# Changing a minibinder against a DUF3168 domain-containing protein

The binder covers the exposed side of several strands and their neighbouring loops, a surface where aromatic and aliphatic side chains lie among charged ones. The target is a DUF3168 domain-containing protein from Rhodospirillales, and the binder has 75 residues. All structures here are computer models, and all binding outcomes are predictions drawn from them, not measurements.

Target sequence: MILLSPVIERLRGIKNAAGGKLAHLVEGSIAYAAATKAGAALGDGPNFYVLPLGDLPEPAKAEGGPQVVMSQFQVQVFQRLHGSVQGFTKEAELVDLENRILGSLLGWRPETWLGPLSLARAGLSDFKDQELWWGMAFQTRYLLQPKS

Starting binder: SEKEKEKKKLLKKLIRILKKKGYSKKQIRNLVKRVRKLFAQGIIDIAFFILRQIIEGLEKGRLAVSEEGRLIWIV

Predicted complex (target, then binder):
């Protein structure tokens, strides 16, 4: 399992078009659990939540040899949508959020021993009234070495 | 209106997909109720965006529906 604190710190550094912070909050699993509880007060966002998705080892190519491990995590994006006469403007803002997150993370190595990040999938994760959750799953790879 | 026709078309498609995937009548009703509530809130273009994303996610196997009718993102 890889450390996700470097991902959180990198996302906190993303700027919006005006030069301010892109995200209102960037947090991990504990904050996500609180944010998804019934009655949670989330404001307007955007909030990013970085969550582990686990590791998937590939079989070793040679008996007793190293294994490639695919490691995945997700960025869950919360955004409150308001009843605007410019409804498509809020959709364009979501696309801009996604593009800025991709620009920051795609091809980046959180650690020198990790492969570059790639996007595994993205899309609607859930909705509640005027609250939207958009998911982005990222993956990387590392080598798991057996000890002699 | 054209938007009302499109909404009905997409909801019929959603229901057809959910039935084909074997979801219960209760699961289907719960999800459709949530989608109709979104349309009733007057955010029509965003409601269409969300409904199209639900349909796409289900068709591609990226979404599932919980017993309570909530969306589960399959990664």

Each design alters the incumbent, the best binder so far, and its changes carry forward only if it takes over that role.

## L to W at position 31

Q: Is L to W at position 31 affinity-enhancing, affinity-reducing or neutral?

A: Affinity-reducing, as predicted. In helix 2, leucine only grazes target F127, while tryptophan rests against it. Contacts elsewhere are both gained and lost, so the bulky ring may unsettle the overall fit.

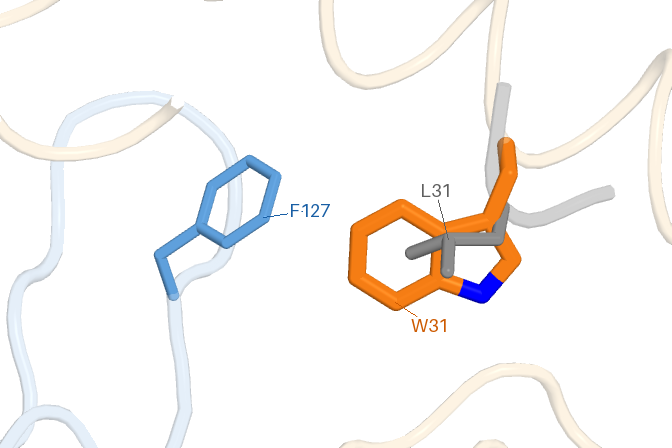
L to W at position 31 beside target F127, with the old side chain gray, the new one orange and target residues blue. Dashes in these pictures mark polar contacts in a single prediction; only those that persist from model to model count as bonds in the text.

## L to D at position 71

Q: Would L to D at position 71 make binding weaker or stronger?

A: Far weaker, the prediction says. This strand 2 leucine lies against target D126 and F127; with aspartate, the binder cannot be placed reliably. Losing a nonpolar contact and putting negative charge beside D126 may both hurt.

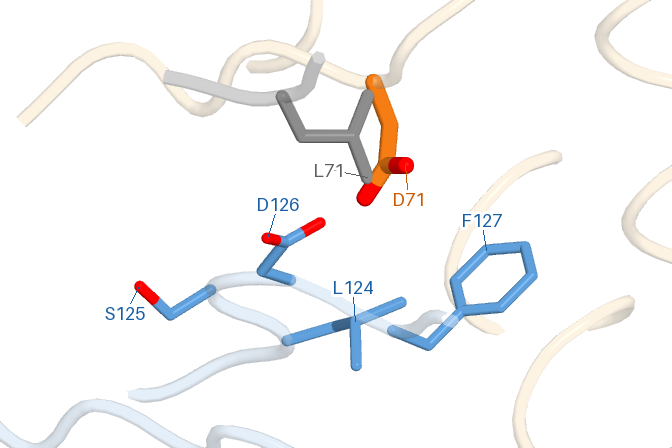
L to D at position 71, with target L124, S125, D126 and F127.

## G to A at position 42

Q: Is complex formation favoured or disfavoured by G to A at position 42?

A: Favoured in the model, and this design becomes the incumbent. Neither loop residue touches the target consistently, so contacts do not explain the gain. Alanine may make the loop less flexible.

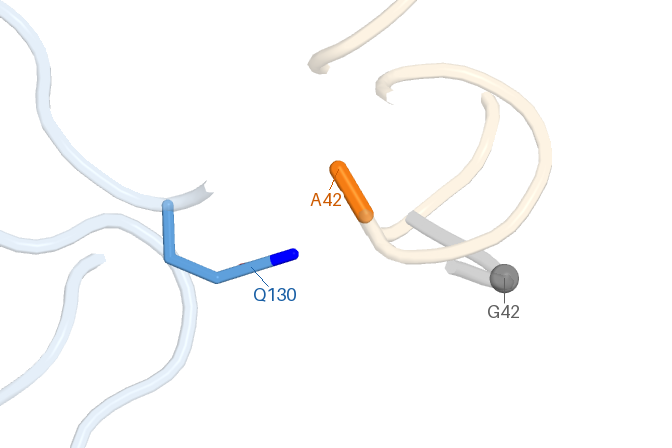
G to A at position 42 near target Q130, with the old binder laid onto the new pose.

## I to M at position 50

Q: How does I to M at position 50 affect the bound state?

A: The modelled bound state is destabilised. From helix 3, isoleucine meets target F127 and L132, and methionine also reaches L81 and L124. The longer, more flexible chain may fit this hydrophobic patch less comfortably despite touching more of it.

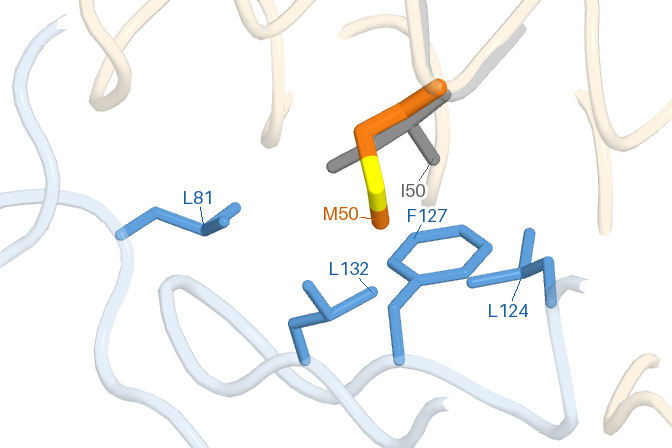
I to M at position 50 among target L81, L124, F127 and L132.

## I to Y at position 46

Q: Can the design with I to Y at position 46 out-bind the incumbent?

A: No, it is predicted to fall short. Isoleucine in helix 3 touches target L81 and K90, whereas tyrosine keeps only L81. A rigid ring may suit this spot less than an aliphatic chain does.

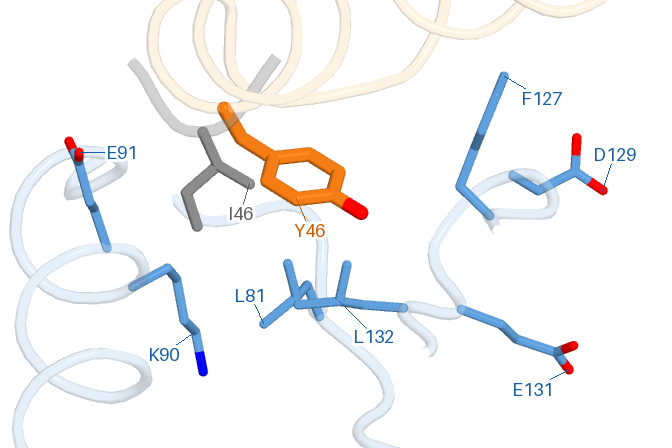
I to Y at position 46, with target residues including L81, K90 and E91.

## I to L at position 74

Q: Following I to L at position 74, how does the binder compare with the incumbent?

A: It is expected to bind comparably, so the incumbent stays. This loop residue loses its backbone hydrogen bond to target R121 and now just brushes it. A new backbone hydrogen bond between binder Q41 and target Q130 may compensate.

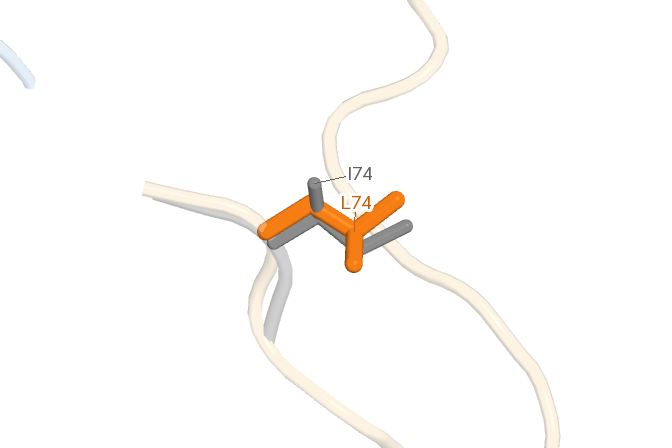
I to L at position 74, with no target residue close enough to draw.

## I to V at position 50

Q: Does I to V at position 50 enhance affinity, reduce it or leave it alone?

A: Predicted affinity is about the same, and isoleucine stays. Valine keeps target F127 but loses L132, suggesting that a compact, branched side chain against F127 is enough.

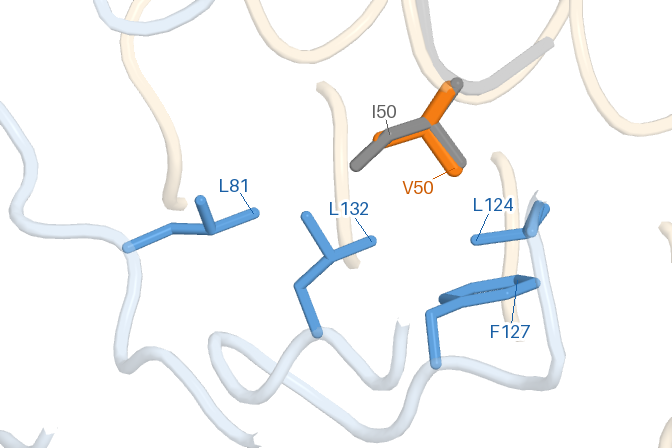
I to V at position 50, with target L81, L124, F127 and L132.

## L to Q at position 71 and V to Q at position 75

Q: Would L to Q at position 71 with V to Q at position 75 weaken or strengthen binding?

A: The pair is predicted to weaken it greatly, leaving no dependable pose. In the incumbent, L71 lies against target D126 and F127, and terminal V75 meets target L53. Polar glutamines probably replace these nonpolar contacts poorly, though neither change can be blamed alone.

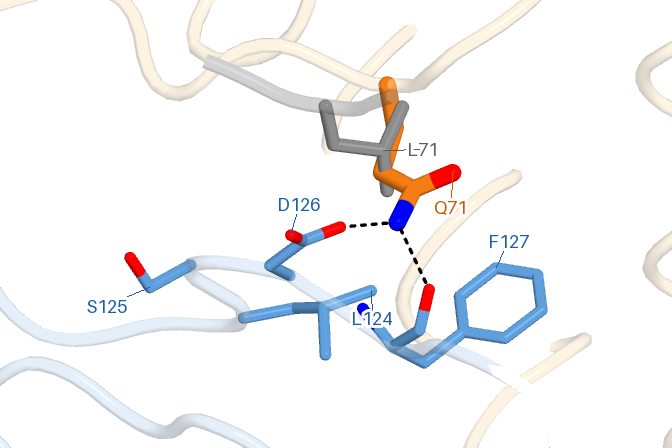
L to Q at position 71 beside target L124, S125, D126 and F127.

## W to T at position 73

Q: Does W to T at position 73 favour or disfavour complex formation?

A: It strongly disfavours it in the model. From strand 2, tryptophan spans target Q74, R121, A122, S125, G135, M136 and A137. Threonine merely skims R121, L124 and S125, and binder I74 and V75 lose contacts too. The broad ring appears to anchor this end of the binder.

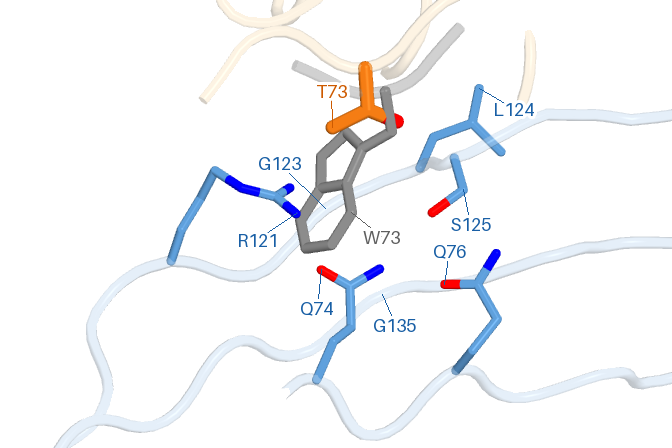
W to T at position 73, with target residues including Q74, R121, S125 and G135.

## L to F at position 38

Q: What does L to F at position 38 do to the bound state?

A: It is predicted to destabilise it. Leucine in helix 2 touches target F127, and phenylalanine adds L81 and D129. However, binder L71 loses its backbone hydrogen bond to target D126, so the ring may nudge the binder out of place.

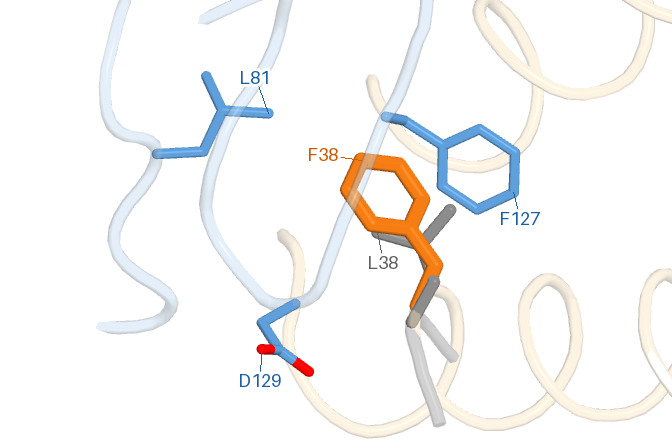
L to F at position 38 near target L81, F127 and D129.

## I to P at position 43 and R to H at position 62

Q: With I to P at position 43 and R to H at position 62, can the design out-bind the incumbent?

A: Yes, by prediction, and both loop changes carry forward. Proline meets target H82 and T89, where the incumbent's isoleucine has no lasting contact. Histidine hydrogen-bonds to target R121, replacing an arginine that holds like charges close together. Either change, or both, could supply the gain.

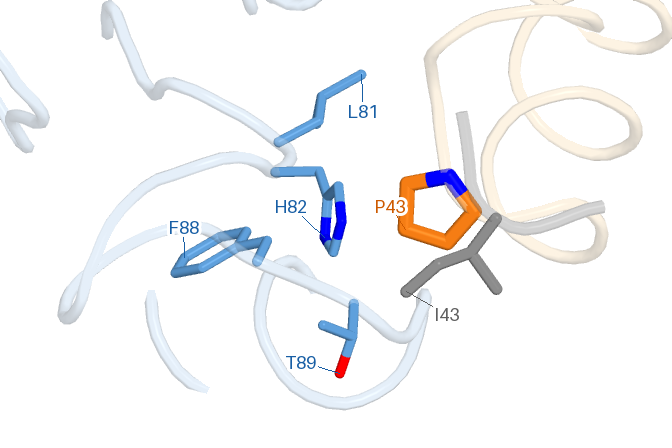
I to P at position 43, with target L81, H82, F88 and T89.

## P to E at position 43

Q: After P to E at position 43, how does binding compare?

A: Computed binding is comparable, and proline stays. Glutamate keeps target T89 and trades H82 for G83, so proline's ring does not seem essential.

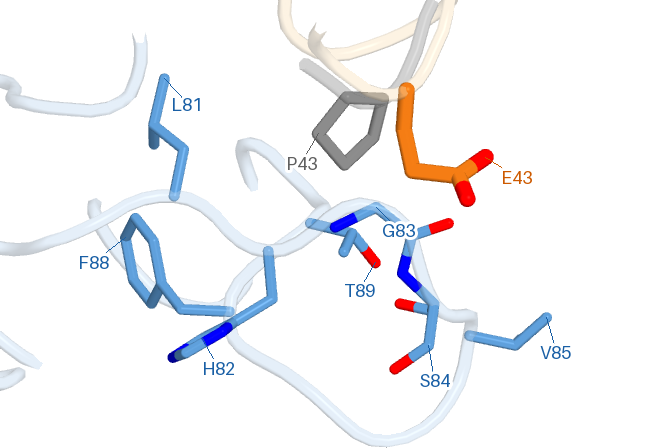
P to E at position 43, with target residues including H82, G83 and T89.

## I to L at position 46

Q: Is I to L at position 46 affinity-enhancing, affinity-reducing or neutral?

A: Neutral in the prediction, so it is not kept. Leucine retains target L81, T89 and K90 and adds F88 and E91, but the wider reach brings no evident benefit.

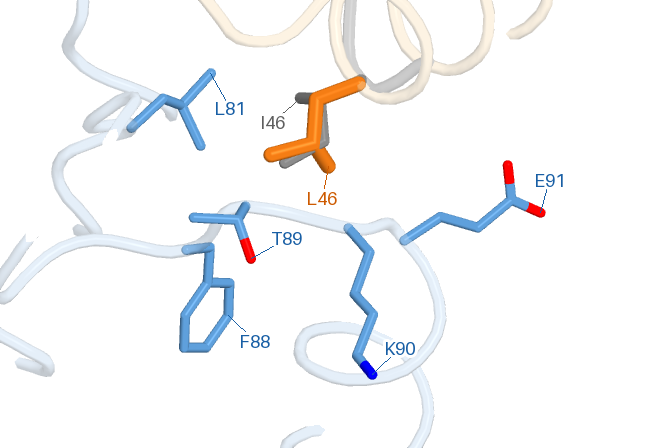
I to L at position 46 among target L81, F88, T89, K90 and E91.

## I to R at position 54

Q: Would I to R at position 54 give weaker or stronger binding?

A: Much weaker binding is expected. This helix 3 isoleucine sits against target L124 and F127, and arginine yields no trustworthy pose. Burying a charge on those nonpolar side chains is probably costly.

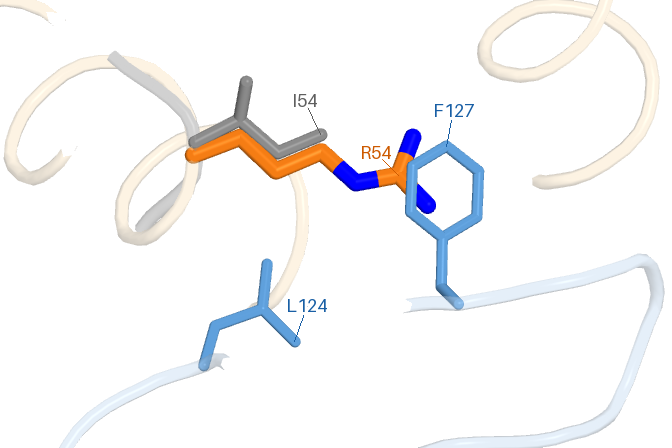
I to R at position 54 near target L124 and F127, with the variant laid onto the earlier design's pose.

## V to L at position 35 and I to K at position 54

Q: Is complex formation favoured or disfavoured by V to L at position 35 with I to K at position 54?

A: Heavily disfavoured in the model, with the binder's placement uncertain. In the incumbent, V35 in helix 2 and I54 both touch target F127. Lysine may repeat arginine's problem, but the leucine's share is unknown.

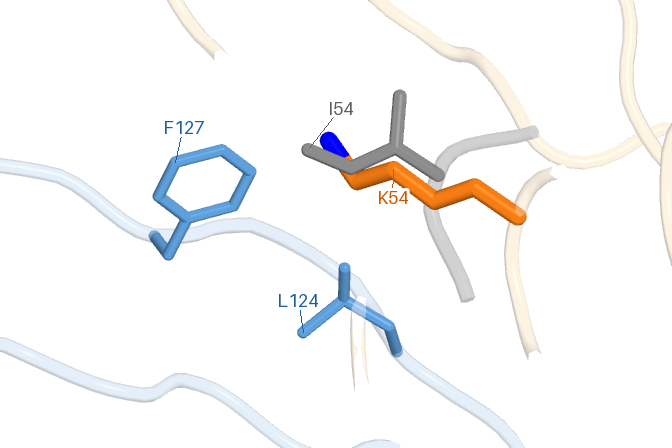
I to K at position 54 beside target L124 and F127.

## W to Y at position 73

Q: How does the bound state respond to W to Y at position 73?

A: It is predicted to be greatly destabilised. Tyrosine keeps target Q74, R121 and S125 but loses A122, G135 and M136, while binder H62 loses its hydrogen bond to R121. A single aromatic ring apparently covers too little.

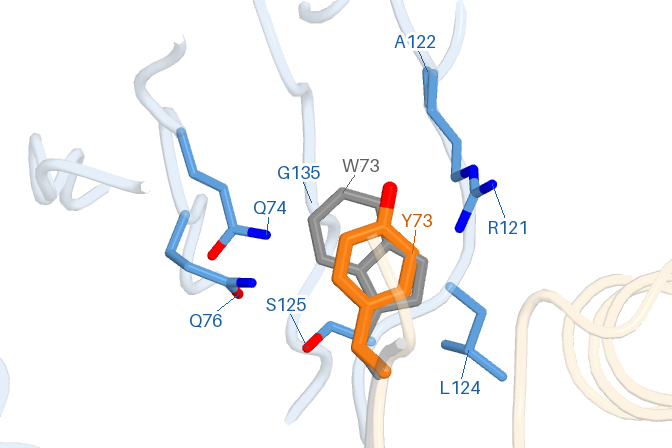
W to Y at position 73, with target residues including Q74, R121, A122, S125 and G135.

## A to W at position 42

Q: Can A to W at position 42 let the design out-bind the incumbent?

A: No, its computed binding falls far short. Alanine by now touches target L81, and tryptophan adds D129, Q130 and E131. Binder L31, K37 and Q41 lose contacts, suggesting that the ring displaces helix 2.

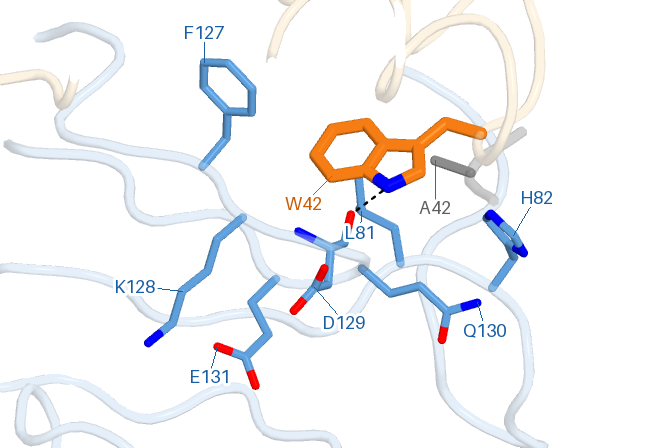
A to W at position 42, with target residues including L81, D129, Q130 and E131.

## R to K at position 70

Q: Following R to K at position 70, how does the binder compare?

A: It is predicted to bind comparably, and arginine stays. Lysine loses the salt bridge from strand 2 to target D126. That bridge may add little, perhaps because binder R34 also pairs with D126.

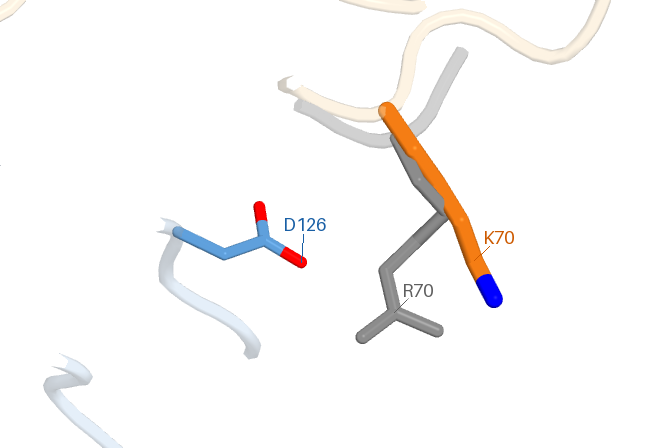
R to K at position 70 near target D126.

## I to M at position 46

Q: Does I to M at position 46 enhance affinity, reduce it or neither?

A: It enhances predicted affinity, and this design becomes the incumbent. Both residues touch target L81, T89 and K90, while binder Q41 swaps a hydrogen bond to target Q130 for contact with D129. The contacts offer no clear explanation; flexible methionine may simply fit more snugly.

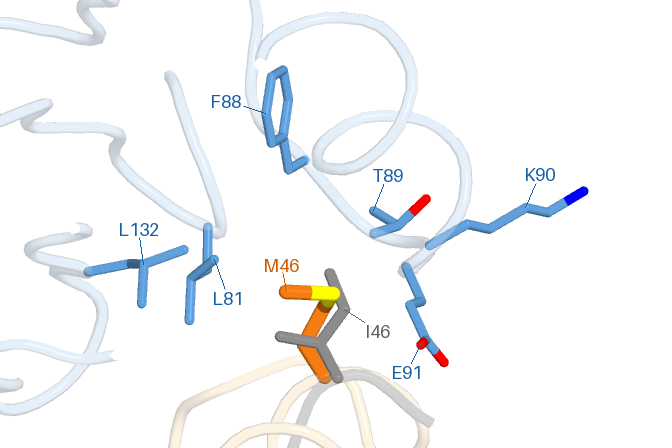
I to M at position 46, with target residues including L81, T89 and K90.

## What this target wants from a binder

The best design combines G to A at position 42, I to P at position 43, I to M at position 46 and R to H at position 62. It is predicted to bind far better than the start, with a confidently modelled interface.

Final binder: SEKEKEKKKLLKKLIRILKKKGYSKKQIRNLVKRVRKLFAQAPIDMAFFILRQIIEGLEKGHLAVSEEGRLIWIV

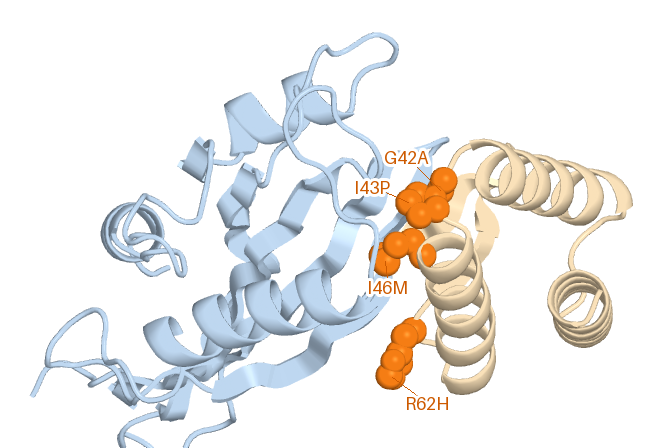
The whole final complex, with the target pale blue, the binder pale orange and side chains that differ from the start as orange spheres.

The predictions favour moderately sized hydrophobic side chains around target F127 and L124: leucine at binder positions 31, 38 and 71, isoleucine at 54, and isoleucine or valine at 50. They strongly favour tryptophan at 73, spread across the target's strands.

Near target L81, they favour small alanine at binder position 42 and methionine at 46. Histidine at 62, facing target R121, is favoured together with proline at 43, where glutamate serves about as well. Binder positions 70 and 74 tolerate conservative changes.

The predictions argue against charge at binder positions 54 and 71, a smaller side chain at 73, methionine at 50, and aromatic bulk at 31, 38, 42 and 46, even where it touches more of the target.